Biochemist: The target is a glutaredoxin from Halanaerobium: MSLIGKIKNMINQKKIIYSSEVCSDCQLAEKFFKNNKIDIEIKHIENQENRKELKKRHGKVLVPTIILGNDKFIGFEQNKDMIKKKLNL

The starting nanobody, numbered sequentially along its chain, is: QVQLVETGGGLVQAGGSLRLSCAASGSVSSIAYMGWFRQAPGKEREFVATINWSSGSTYYADSVKGRFTISRDNGKNMVYLQMHSLKPEDTAIYYCAAIGRGSTVFAEDYDYWGQGTQVTVSS

Co-folded model of the target and the binder:
């Protein structure tokens, strides 16, 4: 597999949502991913390591922060159409 | 470019009630969440409550659940904190805050802040 192919595979496989019970938009996002059978890693910021990771990578502990390959979305409902497009939905 | 002004603070006896108001002006269409924080002398600023500006969904710190209610009036660009069953431990400067995207209970992540209003609860 070429270097470009390896990079594309890594990008296509990366799906993470930083989430919290504190926000309704987060719960809507989690339900959306479940209903569409999207395999996404859920990292709740109630866990301190997830908070530290999010702050280190993005400077702020904002939820939901949704990582789909190279794309980052802060907020679910305001980005829903773009997220659907990224996921081929 | 959002300005926030709190009003309604004052002196109240324990067990009493008080309603704080926060008027938002400027680029208010960019607000996603508004919240209340408080800071007692010698303590760090702590989360009190937050409300989703468009949906009205709310979240509260455990220490105020059942006693405080956050609400909004989008037509007047106002957020309120109705406080009941006040305790001396609620004595603090109360701050209104706003954020343009995402949600958080951590003060350092809010973009806009009011100057604060003093609430003093005497026994």
């Amino acid at each position: 597999m070429s270097l470009i192919g390896k990079i594309k595979n890594m990008i296509n496989q990366k799906k993470i949502i930083y989430s919290s019970e504190v926000c309704s938009d987060c719960q809507l996002a989690e339900k959306f991913f479940k209903n569409n059978k999207i395999d996404i890693e859920i990292k709740h910021i109630e866990n301190q390591e997830n908070r530290k990771e999010l702050k280190k990578r993005h400077g702020k502990v904002l939820v939901p922060t949704i990582i789909l390959g190279n794309d980052k979305f802060i907020g679910f409902e305001q980005n829903k159409d773009m997220i659907k497009k990224k996921l081929n939905l | 470019q959002v300005q926030l002004v709190e009003t309604g603070g004052g002196l109240v006896q324990a067990g009493g009630s008080l309603r704080l108001s926060c008027a938002a002006s400027g680029s208010v269409s960019s607000i996603a969440y508004m919240g209340w924080f408080r800071q007692a002398p010698g303590k760090e600023r702590e989360f009190v409550a937050t409300i989703n500006w468009s949906s009205g969904s709310t979240y509260y710190a455990d220490s105020v659940k059942g006693r405080f209610t956050i609400s909004r009036d989008n037509g007047k660009n106002m957020v309120y904190l109705q406080m009941h069953s006040l305790k001396p431990e609620d004595t603090a400067i109360y701050y209104c805050a706003a954020i343009g995207r995402g949600s958080t209970v951590f003060a350092e992540d809010y973009d806009y802040w009011g100057q604060g209003t003093q609430v003093t609860v005497s026994s």

Structural biologist: Every structure and binding change here is a computational prediction, unconfirmed by measurement.

Biochemist: Should I expect Val105→Ala/Glu108→Arg, in the binder's CDR3, to boost binding?

Structural biologist: No, expect a steep decline, with no reliable binding pose. Val105 only grazes target Val22, but Glu108 forms a salt bridge with target Lys55. Arginine would put like charges together, a plausible culprit, though the substitutions aren't tested separately.

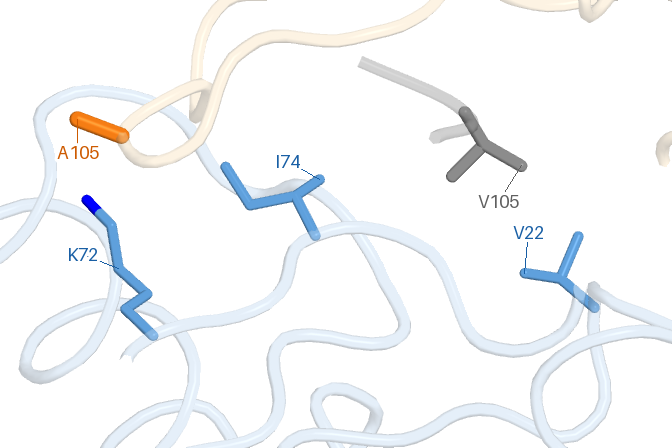
Val105→Ala overlaid on the earlier pose near target Val22, Lys72 and Ile74, with the old side chain gray, the new orange and target residues blue. Throughout, dashed lines are the polar contacts of just the one model drawn; only those that persist from model to model count as bonds in the text.

Biochemist: Which way does affinity move with Arg101→Met/Ser103→Leu, also in CDR3?

Structural biologist: Sharply downward, by prediction. Arg101 rests against target Ile74, and Ser103 shares a backbone hydrogen bond with target Val63. The variant cannot be placed confidently, and those contacts don't explain why.

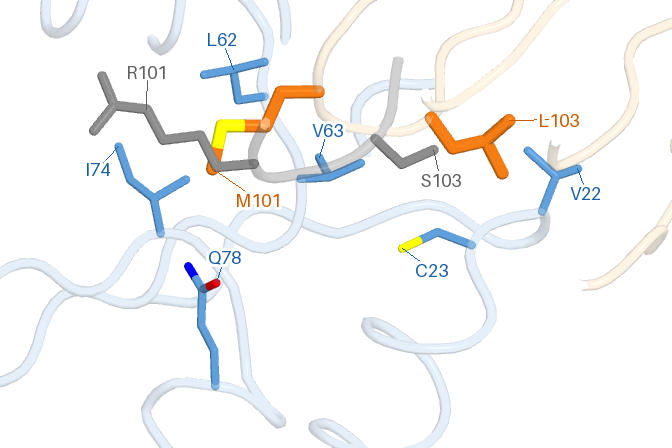
Arg101→Met/Ser103→Leu near target Val22, Val63 and Ile74.

Biochemist: Does Ser103→Phe/Asp109→Glu sacrifice binding strength?

Structural biologist: No, predicted strength improves greatly, making this the reference. Phe103 keeps the backbone bond and adds nonpolar contact with target Val22, Cys23 and Val63. Glu109 retains aspartate's contact with target Lys60 and hydrogen bond to the Val61 backbone, but, one carbon longer, forms salt bridges with both Lys55 and Lys60. Binder Ser57 also gains a hydrogen bond to target Ser24. Either substitution could contribute.

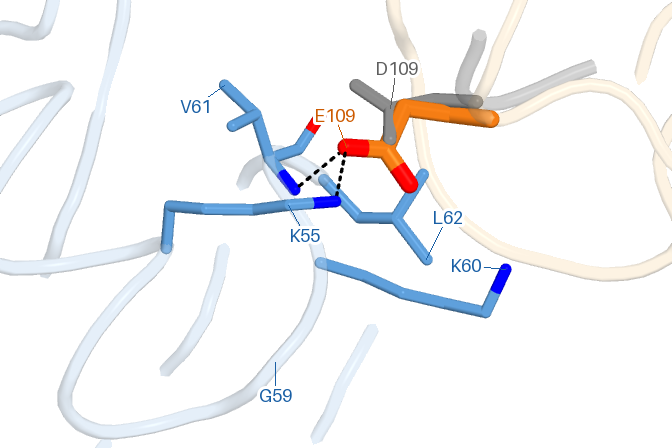
Asp109→Glu near target Lys55, Lys60 and Val61.

Biochemist: What would you expect from Arg101→Glu/Phe106→Val?

Structural biologist: Probably much weaker binding, and no dependable pose. The charge reverses beside target Ile74, while valine may be too short to replace the Phe106 ring lying against target Arg51 and Val61.

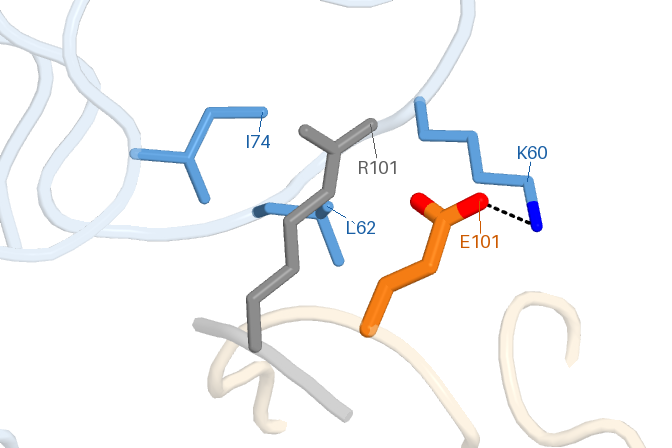
Arg101→Glu near target Lys60, Leu62 and Ile74.

Biochemist: Will the target be bound less tightly after Ser57→Tyr/Phe106→Val?

Structural biologist: Yes, far less tightly in the model, which finds no convincing arrangement. Ser57, in CDR2, gives up the hydroxyl that bonds to target Ser24. Both variants with Val106 fare badly, so I suspect the missing phenyl ring.

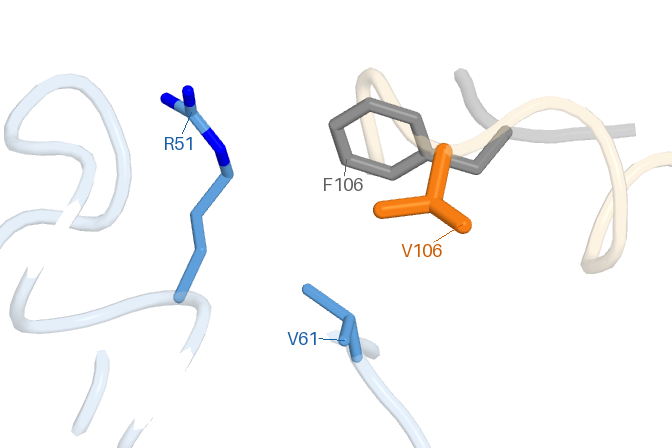
Phe106→Val near target Arg51 and Val61.

Biochemist: Does Arg101→Leu/Thr104→Met strengthen the binder's hold?

Structural biologist: No, predicted binding gets much weaker and the pose is uncertain. Besides the change next to target Ile74, it replaces Thr104, which touches target Leu62 and hydrogen-bonds to the Val61 backbone. Methionine is longer and has no hydroxyl, so it may fit poorly.

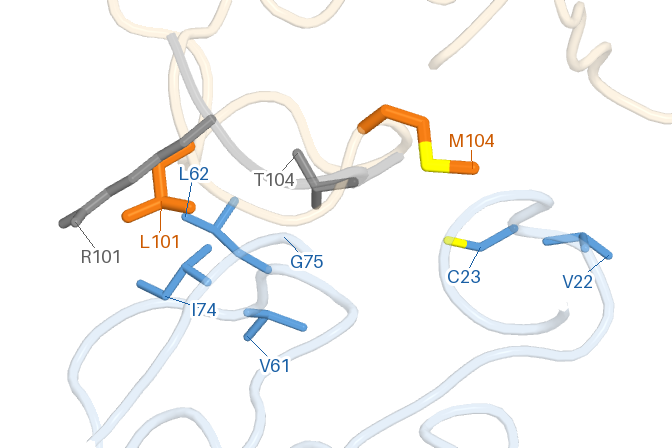
Arg101→Leu/Thr104→Met overlaid on the earlier pose near target Val61, Leu62 and Ile74.

Biochemist: Should I expect a boost from Tyr59→Asp/Arg101→Leu?

Structural biologist: No, expect a decline. In CDR2, Asp59 trades tyrosine's contact with target Val22 for Cys23 and Ser24, hydrogen-bonding to the latter, while binder Ser57 loses its Ser24 bond. Leu101 shifts from target Ile74 to Lys60 and Leu62, and Phe106 reaches target Ile45. The new contacts apparently don't repay the lost ones.

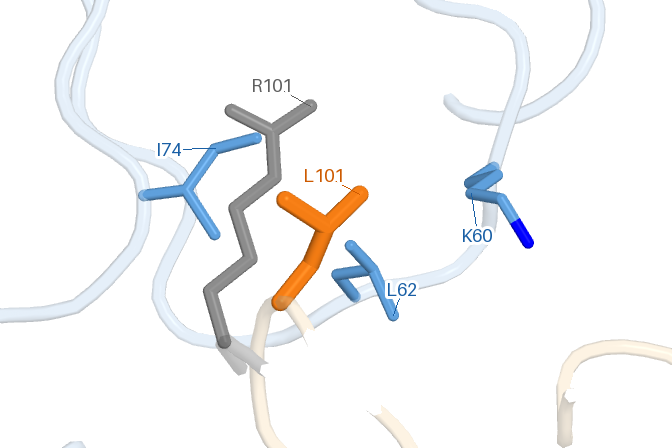
Arg101→Leu near target Lys60, Leu62 and Ile74.

Biochemist: Where does affinity go with Ser55→Arg/Ser57→Tyr, both in CDR2?

Structural biologist: Upward, in the prediction, so this becomes the reference. Ser55 has no stable contact, whereas the long, positive arginine forms a salt bridge with target Glu77. Tyr57 swaps a hydrogen bond to target Ser24 for a broader fit against Ser24 and Leu28. Its presence here adds to my suspicion of Val106 earlier.

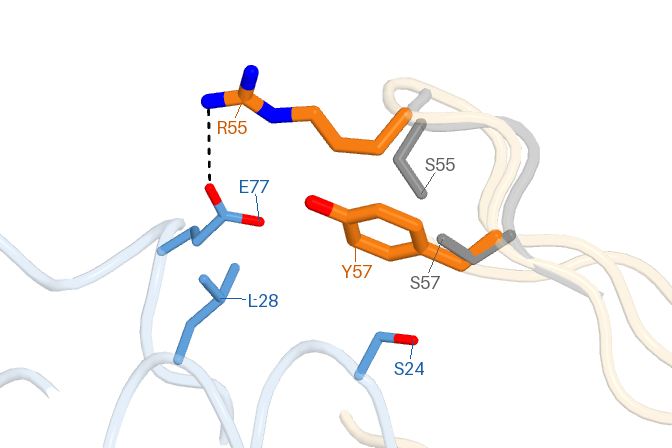
Ser55→Arg/Ser57→Tyr near target Ser24, Leu28 and Glu77.

Biochemist: Does Arg55→His/Gly102→Leu cost binding strength?

Structural biologist: Yes, a great deal by prediction, leaving no trustworthy pose. Histidine, shorter and mostly neutral, is unlikely to keep the bridge to target Glu77. Gly102, in CDR3, skims target Leu62, Val63 and Ile74, where leucine may not have room.

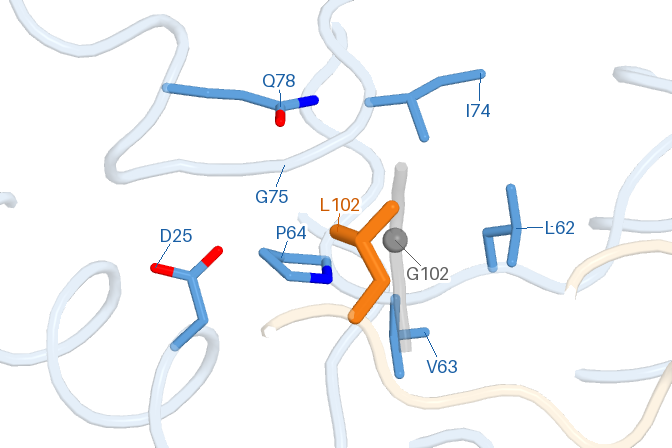
Gly102→Leu near target Leu62, Val63 and Ile74.

Biochemist: What do you expect Arg55→Tyr/Glu109→Leu to do?

Structural biologist: Probably weaken binding severely; no clear pose emerges. Both replacements are uncharged, so neither can sustain the salt bridges from Arg55 to target Glu77 and from Glu109 to target Lys55 and Lys60.

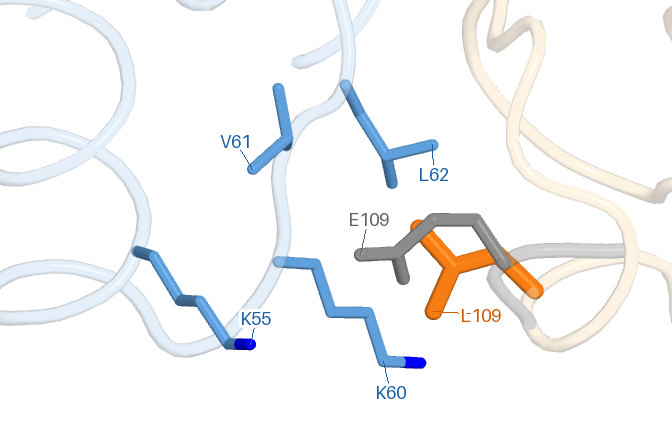
Glu109→Leu near target Lys55, Lys60 and Val61.

Biochemist: Is the target held less tightly after Phe103→Tyr/Glu109→Asp?

Structural biologist: Yes, much less tightly, as modelled. Tyr103 keeps phenylalanine's contacts, and Tyr59 even gains contact with target Cys23 and a hydrogen bond to the Ser24 backbone. But Asp109 loses both lysine bridges, suggesting that reach matters as well as charge. A cost from tyrosine's added hydroxyl remains possible.

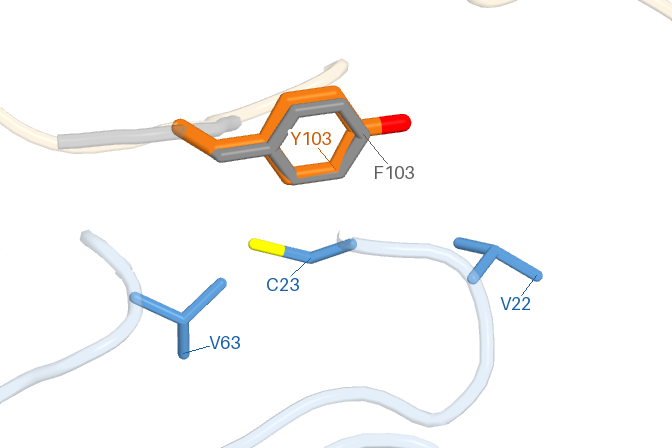
Phe103→Tyr near target Val22, Cys23 and Val63.

Biochemist: Does Tyr57→Ile/Arg101→Val strengthen the grip?

Structural biologist: No, the computed grip is far weaker. Ile57 touches target Ser24 but no longer Leu28. Val101 still meets target Ile74, yet binder Ile99 loses target Leu62. These smaller, branched side chains seem to leave the surface less well covered.

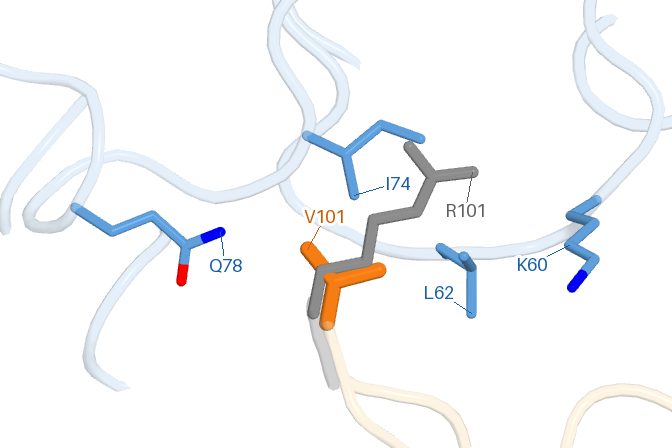
Arg101→Val near target Lys60, Leu62 and Ile74.

Biochemist: Should I expect Tyr57→Asn/Glu109→Asp to improve binding?

Structural biologist: No, expect a large drop, without a credible pose. Small, polar asparagine is a poor substitute for the ring against target Leu28, and aspartate probably falls short of bridging the target lysines again.

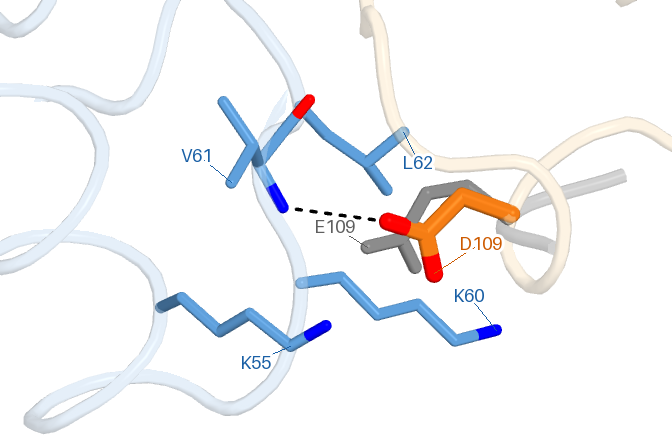
Glu109→Asp near target Lys55, Lys60 and Val61.

Biochemist: Which direction does Tyr59→Trp/Arg101→Phe take affinity?

Structural biologist: Far downward, according to the model, which cannot settle on a pose. Bulkier rings might crowd the spots where Tyr59 meets target Val22 and Arg101 meets target Ile74, but that is only an inference.

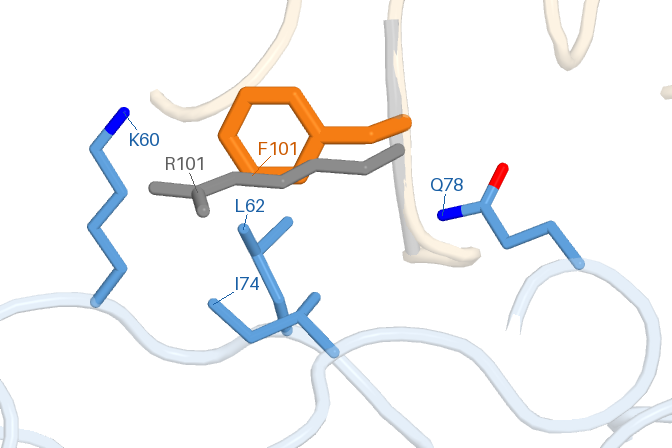
Arg101→Phe near target Lys60, Leu62 and Ile74.

Biochemist: Is strength sacrificed with Tyr57→Arg/Phe106→Tyr?

Structural biologist: Yes, heavily, in the prediction. Arg57 bridges to target Glu77 but abandons Ser24 and Leu28. Tyr106 keeps the ring's contacts and adds a hydrogen bond to target Arg51, while Ile99 loses target Leu62. The new polar links seemingly cannot offset the lost packing.

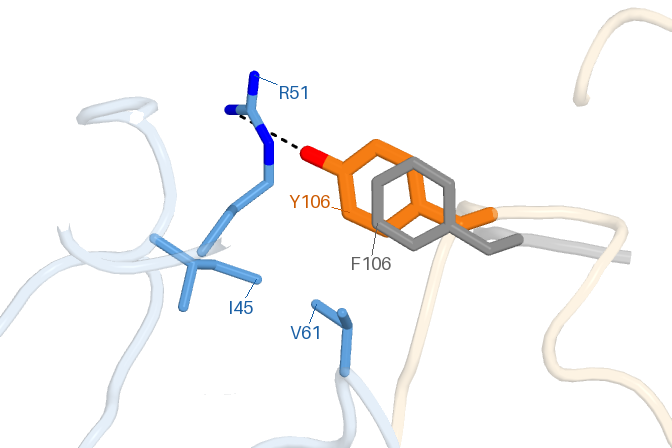
Phe106→Tyr near target Ile45, Arg51 and Val61.

Biochemist: What might Tyr33→Lys/Gly102→Ser do to binding?

Structural biologist: Probably weaken it greatly, with the pose left unresolved. Tyr33, in CDR1, only brushes target Asp25, and offering that acid a positive charge brings no evident benefit in this pairing. Position 102 may need glycine's small size or backbone flexibility.

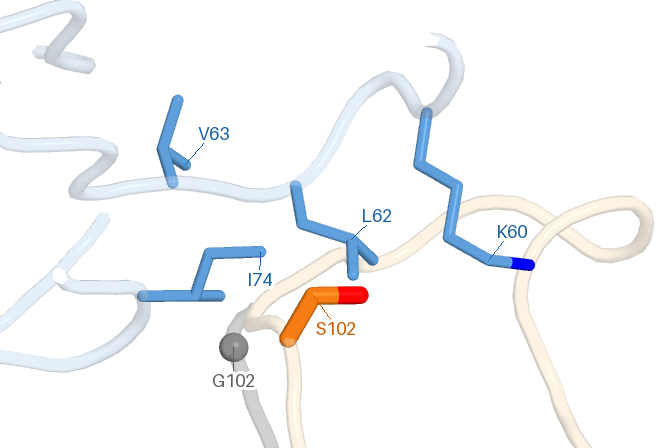
Gly102→Ser overlaid on the earlier pose near target Leu62, Val63 and Ile74.

Biochemist: Will binding be looser after Gly100→Leu/Arg101→Gln, in CDR3?

Structural biologist: No, it is predicted to be tighter, and this becomes the reference. Gly100 grazes target Gln78, Leu100 has no lasting target contact, and Gln101 lies against target Ile74 as arginine does. The contacts don't explain the gain. Leucine might stiffen the loop, or removing a positive charge near target Lys60 might help.

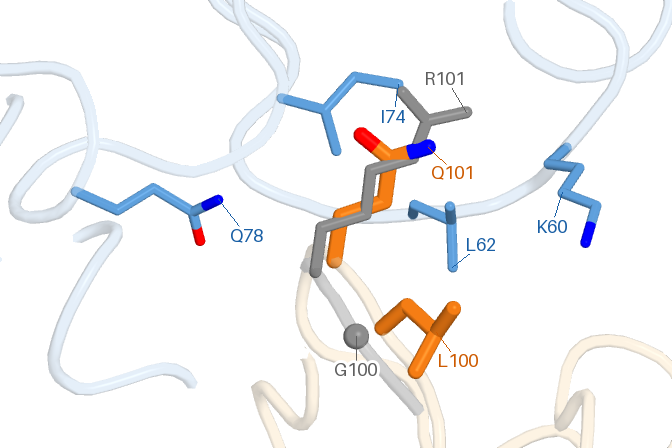
Gly100→Leu/Arg101→Gln near target Lys60, Ile74 and Gln78.

Biochemist: Does Gly102→Ser/Phe103→Lys strengthen the hold on the target?

Structural biologist: No, expect much weaker binding and no well-defined pose. Lysine puts a charge where the ring covers target Val22, Cys23 and Val63, and glycine is again lost beside target Leu62.

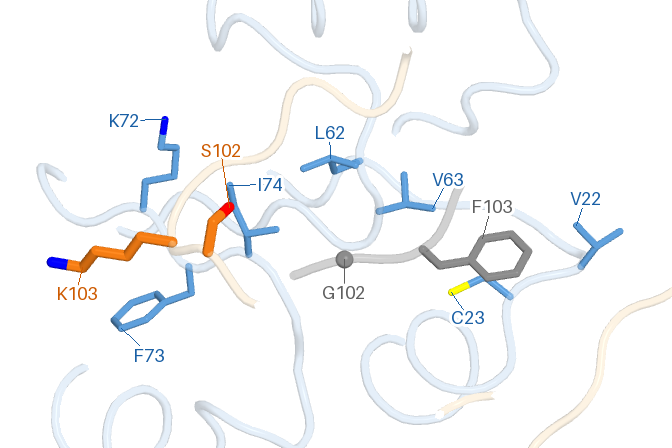
Gly102→Ser/Phe103→Lys overlaid on the earlier pose near target Val22, Cys23, Leu62 and Val63.

Biochemist: Which design comes out best overall?

Structural biologist: The one carrying Ser55→Arg/Ser57→Tyr/Gly100→Leu/Arg101→Gln/Ser103→Phe/Asp109→Glu, with a confidently modelled interface and far better predicted binding than the start: QVQLVETGGGLVQAGGSLRLSCAASGSVSSIAYMGWFRQAPGKEREFVATINWSRGYTYYADSVKGRFTISRDNGKNMVYLQMHSLKPEDTAIYYCAAILQGFTVFAEEYDYWGQGTQVTVSS

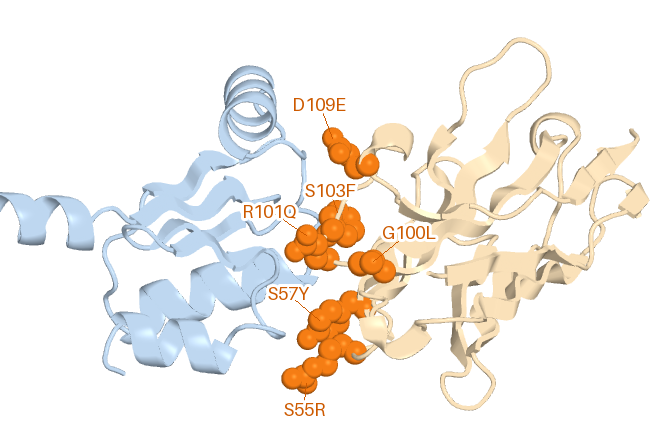
The final complex, with the target pale blue, the binder pale orange and side chains that differ from the start as orange spheres.

Biochemist: So what does this target want from a binder?

Structural biologist: The predictions favor a CDR3 lying along target residues 60 to 63, with hydrogen bonds from Phe103 and Thr104 to the target backbone. They favor phenyl rings at binder 103, over target Val22, Cys23 and Val63, and at 106, against Arg51 and Val61. Binder Ile99 covers target Leu62, and Gln101, accompanied by Leu100, meets Ile74.

The target lysines suit acids with enough reach: in the final model Glu109 bridges to Lys55 and Asp111 to Lys60. In CDR2, the favored set is Arg55 pairing with target Glu77, Tyr57 covering Ser24 and Leu28 while hydrogen-bonding to Glu77, and Tyr59 against Val22.

The predictions argue against shortening or neutralizing Glu109, removing the charge at binder 55, giving up those aromatic rings, or enlarging Gly102 or Thr104. Since the substitutions all come in pairs, each single-position preference remains an inference.